The target was BlsA from Corynebacterium jeikeium: MVTKWIQNLSQSDLALLKNFVVQSGNIKSLSAQYSVSYPTMRARLDTLIEKIKIGDEEPDTFIAQLQAYAIDRKVPSQFVQEIAEIYYTRKE

The starting binder was a nanobody: QVQLQESGGGLVQPGGSLRLSCAASGRISDNYVMSWFRQAPGKEREFVAVAGRSGSSSFYADSVQGRFTVSRDDAKNTVYLQMNSLKPEDTAVYYCAIEEFPSSGPAKEYWGQGTQVTVSA

Computed backbone of the complex, before any changes:
């Protein structure tokens, strides 16, 4: 069984995570590997980090995927929270 | 195949403001950043700003920090660059770029045709 936070990552996310580890966390080297600027790599990594944190913090797989989707689409967090409340209420 | 179209350039006096827009079409992947670059005559193209897919992921070149703001409308696949307190040194062709992160190999780059910004008294 694959850990939940891994399941929420795309293939591109997983490749970046692997390459980050292979480069021993050196963001300059990682940027060179991808042929992008350091600020571009920083922005990409910040998105990856946010998706990982959601997978660690939210126990329900559907809600975690919805939160990850909201990050990718810049949907307001309050909207996601309202949907989550409805979801959990209906499970009663 | 991604197509980018910039708009909003023009002539402005020092201290003025402009807002650039860049609309992307044909794009479906969710693994990219959108960025702005500029190139002044006789100079190399330089990074200006990048907006990631997270609200906390905007980064700026030192020369524009505090004066320029990048934002995104992901529903429209559009990135904006608000340029305030413009200086003659900001005169350049401004390019919108998408840098797509694949599952293997280097990032794939897509570029717009550019929009001219001229700041002169």
């Amino acid at each position: 069984m694959v850990t939940k936070w891994i399941q929420n990552l795309s293939q591109s996310d997983l490749a970046l995570l692997k390459n980050f580890v292979v480069q021993s966390g050196n963001i300059k080297s990682l940027s060179a590997q991808y042929s992008v600027s350091y600020p571009t790599m920083r922005a990409r990594l910040d998105t990856l980090i946010e998706k990982i944190k959601i997978g660690d913090e939210e126990p329900d797989t559907f809600i975690a995927q919805l939160q990850a989707y909201a990050i990718d689409r810049k949907v307001p967090s309050q909207f996601v929270q309202e949907i989550a409340e409805i979801y959990y209420t209906r499970k009663e | 195949q991604v197509q980018l179209q910039e708009s909003g350039g023009g002539l402005v006096q020092p201290g003025g403001s402009l807002r650039l827009s860049c609309a992307a079409s044909g794009r479906i992947s969710d693994n990219y950043v959108m960025s702005w670059f500029r190139q002044a005559p006789g100079k190399e193209r330089e990074f200006v700003a990048v907006a990631g897919r997270s609200g906390s992921s905007s980064f700026y070149a030192d020369s524009v920090q505090g004066r320029f703001t990048v934002s995104r409308d992901d529903a429209k696949n559009t990135v904006y660059l608000q340029m305030n307190s413009l200086k003659p040194e900001d005169t350049a062709v401004y390019y919108c770029a998408i840098e797509e992160f694949p599952s293997s190999g280097p990032a794939k780059e897509y570029w717009g045709q550019g929009t001219q910004v001229t700041v002169s008294a």

The site centred on BlsA residues 34 to 47, with further contacts near its Ser12 and Asp72 to Lys74. All three nanobody binding loops (CDR1 to CDR3) and part of the framework touched it. Numbering is sequential along each chain, not by antibody convention. Every structure and binding outcome here was computed, not measured.

## Variant 1

With aspartate 30 to serine and glutamate 99 to leucine, the nanobody was predicted to bind far more weakly than the starting baseline. In CDR3, Glu99 had hydrogen-bonded to target Thr40, while Asp30 in CDR1 lay near target Asp72. No reliable complex emerged. Leucine cannot make that hydrogen bond, but neither mutation was tested alone.

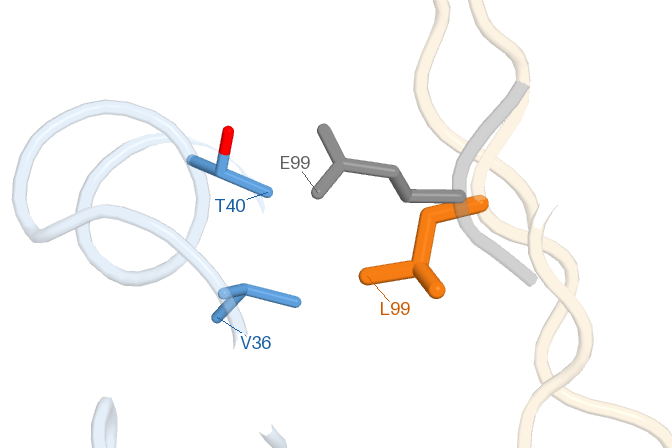
Glutamate 99 (gray) to leucine (orange), overlaid on the earlier pose, with target Val36 and Thr40 (blue). These views use one predicted model apiece and draw its polar contacts as dashes; the text follows the consensus of the predictions, so the two can differ.

## Variant 2

The serine 57 to arginine variant was a stronger predicted binder and became the baseline. This CDR2 serine had only grazed target Ala43 and Asp46. The longer, positive arginine formed a salt bridge with that aspartate, apparently outweighing any repulsion from target Arg42.

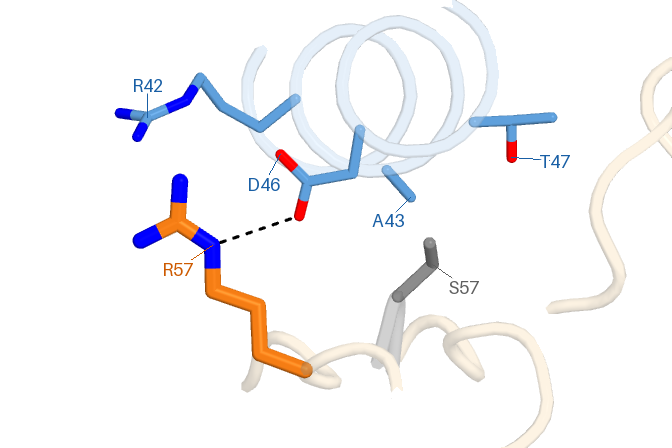
Serine 57 to arginine, with target Arg42, Ala43, Asp46 and Thr47.

## Variant 3

On mutating aspartate 30 to tyrosine, predicted engagement faded. In the new baseline, Asp30 had formed a salt bridge with target Lys74. The neutral tyrosine found no stable partner, and the binder shifted, perhaps through lost charge or added bulk.

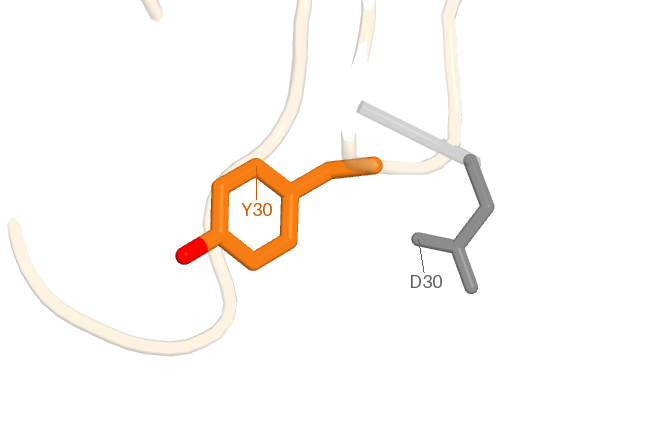
Aspartate 30 to tyrosine, with the old binder overlaid on the new pose.

## Variant 4

For serine 104 to glycine, the prediction was unfavorable. Neither residue at this CDR3 position held a target contact, so direct interactions did not explain the result. The neighbouring Ser103 lost its packing against target Gln11, possibly because glycine loosened the loop.

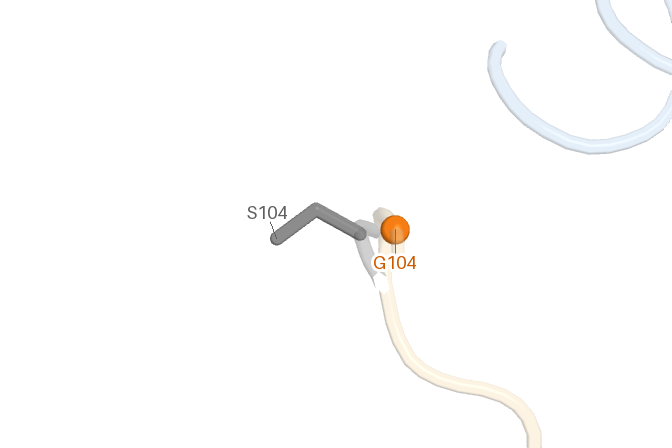
Serine 104 to glycine, with no target residue close enough to draw.

## Variant 5

Proline 106 to glutamine had no expected effect on affinity and was not kept. Glutamine preserved this CDR3 position's contact with target Tyr34 and added a hydrogen bond to target Ser35. Such bonds may gain little, since they replace bonds to water.

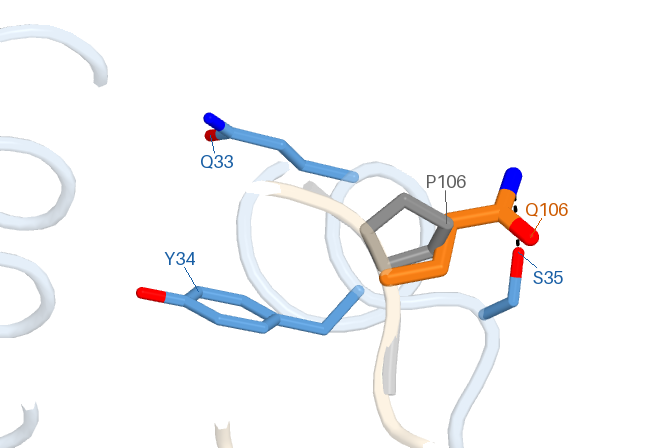
Proline 106 to glutamine, with target Gln33, Tyr34 and Ser35.

## Variant 6

Combining aspartate 30 to threonine with phenylalanine 101 to glutamate was expected to weaken binding greatly. In CDR3, Phe101 had nestled among target Tyr34, Val36, Thr40, Met41 and Arg44. The variant could not be placed with confidence. A charge in that largely nonpolar pocket was probably costly, though the Asp30 salt bridge was removed too.

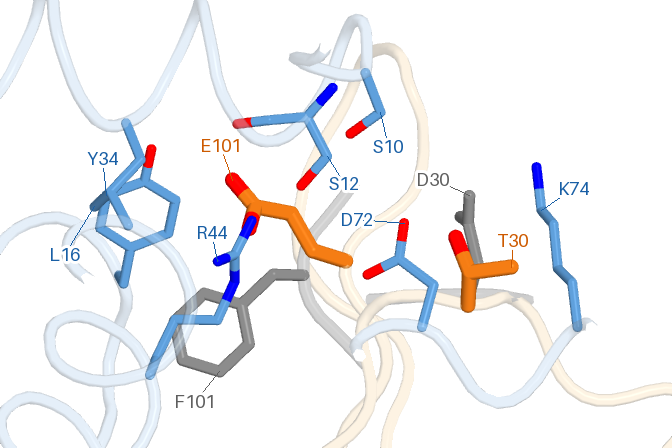
Phenylalanine 101 to glutamate and aspartate 30 to threonine, overlaid on the earlier pose, with target Ser10, Ser12, Leu16, Tyr34, Arg44, Asp72 and Lys74.

## Variant 7

With valine 50 to glutamine, modelled binding was far weaker than the baseline's. In CDR2, Val50 had rested against target Pro39, Thr40 and Ala43. Glutamine gave no dependable pose, suggesting that it was too long or too polar for this patch.

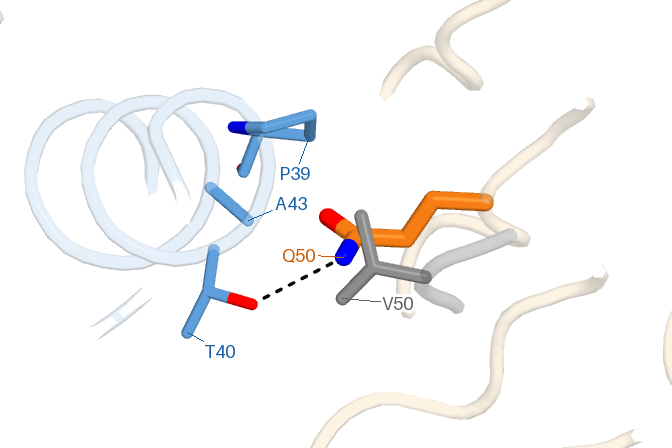
Valine 50 to glutamine, with target Pro39, Thr40 and Ala43.

## Variant 8

The valine 33 to tyrosine variant was a weaker predicted binder. Tyrosine kept this CDR1 position's contacts with target Ala43 and Arg44, also touching target Thr40 and hydrogen-bonding to target Thr47. However, the binder's Asn31 traded a hydrogen bond to target Ser10 for one to target Ser12, and its Arg53 stopped packing against target Ile71. The large ring may have displaced its neighbours.

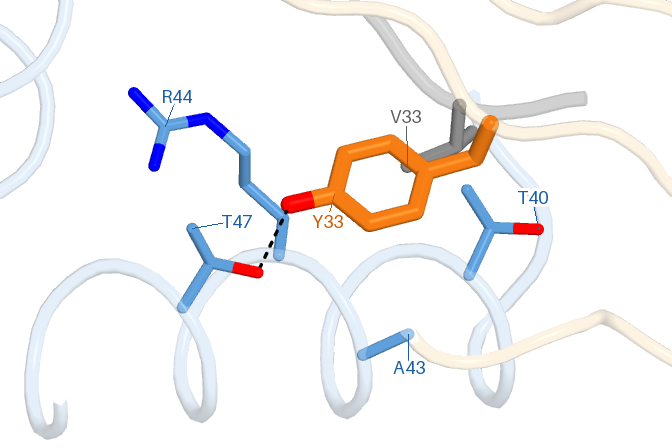
Valine 33 to tyrosine, with target Thr40, Ala43, Arg44 and Thr47.

## Variant 9

After proline 106 to asparagine, computed engagement declined. Asparagine touched target Ser35 instead of target Tyr34. Proline and glutamine had both reached that tyrosine, suggesting that it was the more valuable contact.

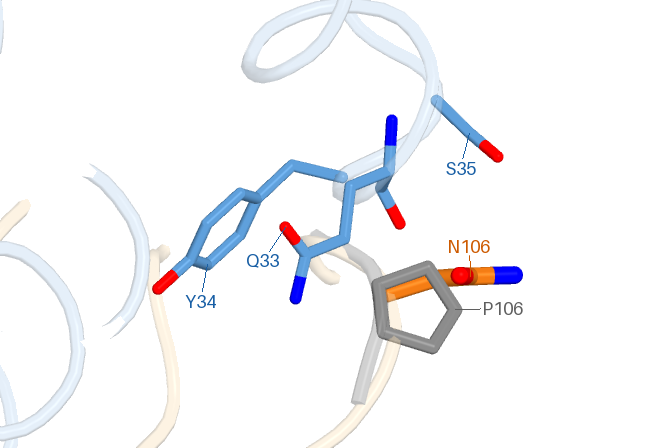
Proline 106 to asparagine, with target Gln33, Tyr34 and Ser35.

## Variant 10

For valine 50 to phenylalanine, the prediction was strongly unfavorable. Valine had fitted against target Pro39, Thr40 and Ala43, whereas phenylalanine yielded no convincing complex. Since both polar and nonpolar larger residues fared badly, space was the likely constraint.

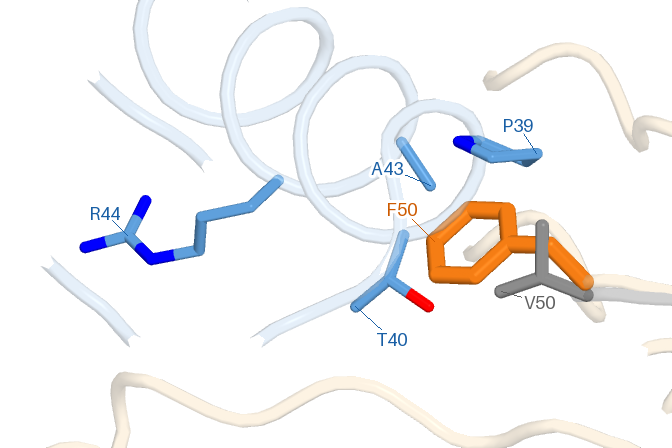
Valine 50 to phenylalanine, overlaid on the earlier pose, with target Pro39, Thr40, Ala43 and Arg44.

## Variant 11

Arginine 53 to tryptophan with glutamate 109 to asparagine benefited predicted affinity, and both entered the baseline. In CDR2, tryptophan gave up arginine's hydrogen bond to the backbone of target Ile71 but kept the packing, and removed a positive charge near target Arg73. In CDR3, Glu109 had only brushed target Ser35, and asparagine made no lasting contact.

CDR1 also rearranged: Asn31 hydrogen-bonded to target Asp72 and the Tyr32 backbone to target Lys74, while Asp30 lost its salt bridge. Reduced repulsion may have helped, but the two mutations were not separated.

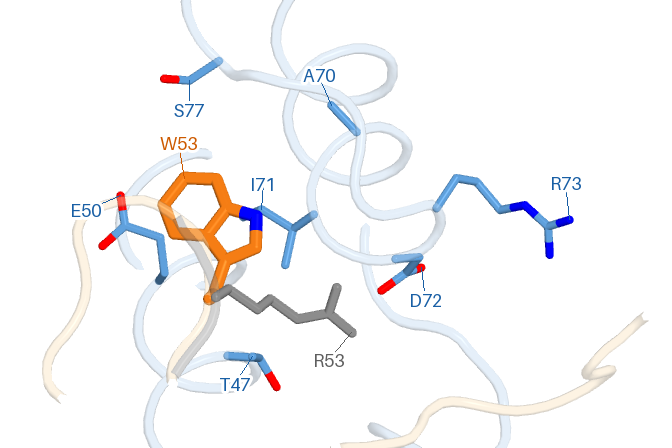
Arginine 53 to tryptophan, with target Thr47, Glu50, Ala70 to Arg73, and Ser77.

## Variant 12

Glutamate 99 to aspartate with phenylalanine 101 to tyrosine was expected to loosen binding greatly. The shorter aspartate touched target Val36 and lost the hydrogen bond to target Thr40. Tyrosine retained target Tyr34 and Arg44 but lost target Val36, Thr40 and Met41, perhaps because its hydroxyl suited the pocket poorly. Either mutation, or both, could have been responsible.

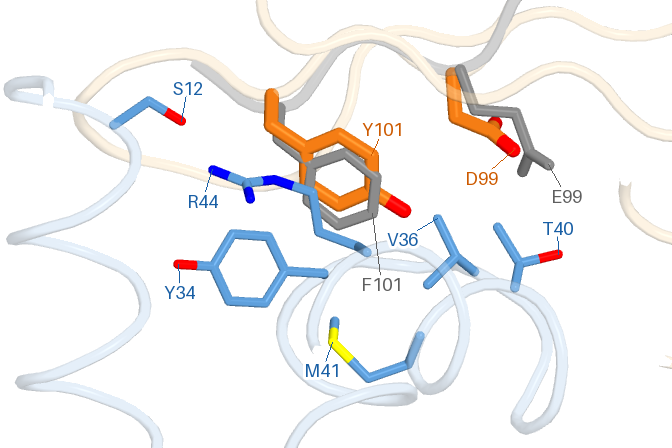
Phenylalanine 101 to tyrosine and glutamate 99 to aspartate, with target Ser12, Tyr34, Val36, Thr40, Met41 and Arg44.

## Variant 13

With alanine 51 to glycine, the nanobody was predicted to bind more strongly and became the baseline. Neither residue made a stable target contact. Elsewhere, the binder's Ile28 backbone hydrogen-bonded to target Arg73, its Ser54 met target Pro76, and its Arg72 exchanged packing against target Lys74 for a bond to that residue's backbone. Glycine may have let CDR2 settle differently.

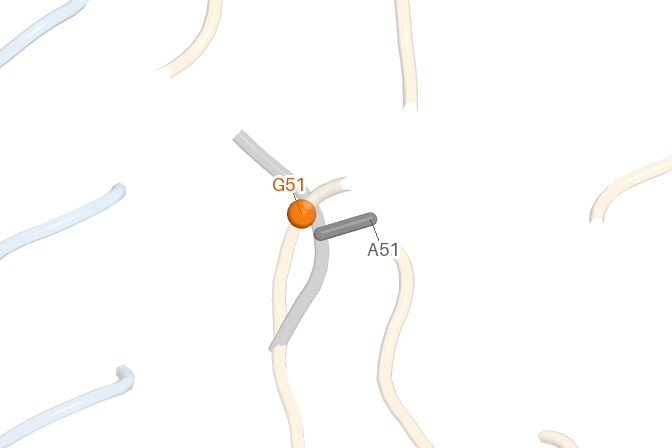
Alanine 51 to glycine, with no target residue close enough to draw.

## Variant 14

The proline 102 to glycine variant was a weaker binder in the model. Proline had scarcely reached target Ser12, and glycine gained a backbone hydrogen bond to it. Yet the binder's Ser103 and Pro106 lost their respective contacts with target Gln11 and Tyr34, suggesting that proline had braced CDR3.

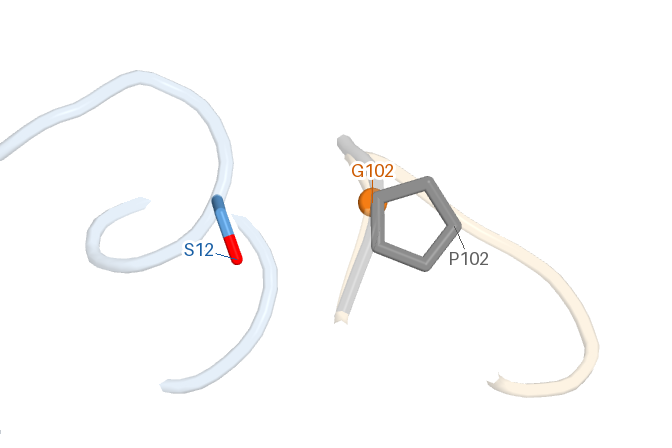
Proline 102 to glycine, with target Ser12.

## Variant 15

On mutating phenylalanine 101 to leucine, predicted engagement fell sharply. Leucine still touched target Tyr34, Met41 and Arg44, but lost target Val36 and Thr40 and the backbone hydrogen bond to target Ser12. Hydrophobicity alone seemed insufficient without the ring's size and shape.

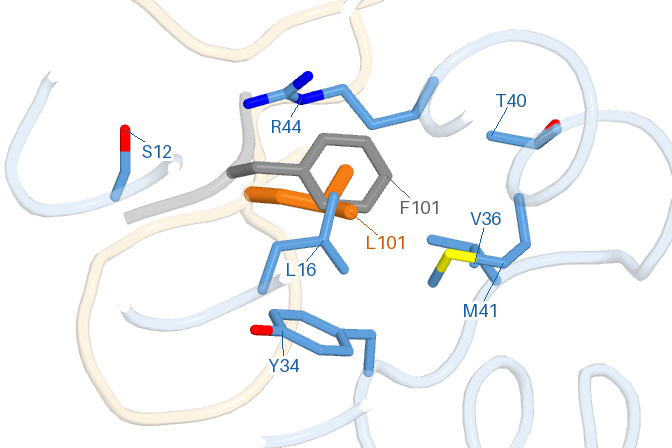
Phenylalanine 101 to leucine, with target Ser12, Leu16, Tyr34, Val36, Thr40, Met41 and Arg44.

## Variant 16

For valine 33 to tryptophan with arginine 57 to tryptophan, the prediction was strongly unfavorable. No trustworthy pose was found. Val33 had lain against target Ala43 and Arg44, and Arg57 had paired with target Asp46. Crowding and loss of the salt bridge were both plausible causes.

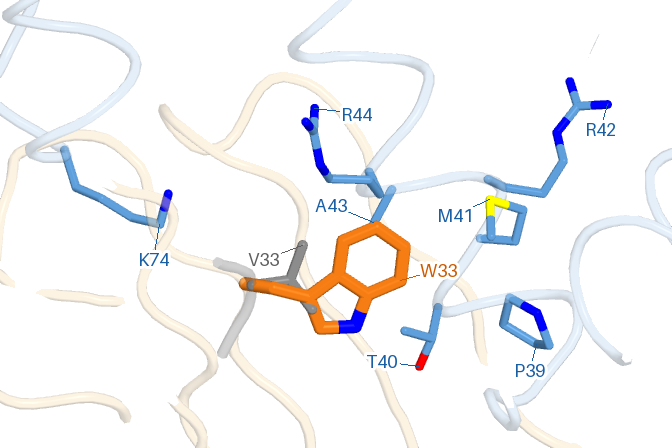
Valine 33 to tryptophan, overlaid on the earlier pose, with target Pro39 to Arg44 and Lys74.

## The resulting design

Variant 13 was best overall, with far better predicted binding than the start. It carried alanine 51 to glycine, arginine 53 to tryptophan, serine 57 to arginine and glutamate 109 to asparagine.

Its sequence was: QVQLQESGGGLVQPGGSLRLSCAASGRISDNYVMSWFRQAPGKEREFVAVGGWSGSRSFYADSVQGRFTVSRDDAKNTVYLQMNSLKPEDTAVYYCAIEEFPSSGPAKNYWGQGTQVTVSA

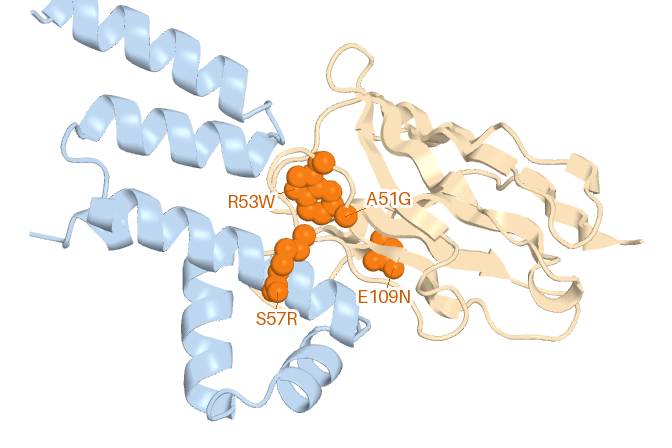
The final complex, with BlsA pale blue, the nanobody pale orange and the changed side chains as orange spheres.

The predictions favored a binder with phenylalanine at 101, filling the pocket around target Tyr34 and Met41, and compact valines at 33 and 50 against the helix bearing target Ala43. Around this core they favored arginine at binder position 57 to pair with target Asp46, glycine at 51, and proline or glutamine at 106 to reach target Tyr34. Support for the binder's Glu99, bonded to target Thr40, and Trp53, finally resting against target Lys74, came only from paired mutations, as did that for its Asn109.

They disfavored larger side chains at binder positions 33 and 50, tyrosine at 30, asparagine at 106, glycine at 102 or 104, and every variant that replaced Phe101. Preserving the close fit of the core appeared to matter more than adding a hydrogen bond.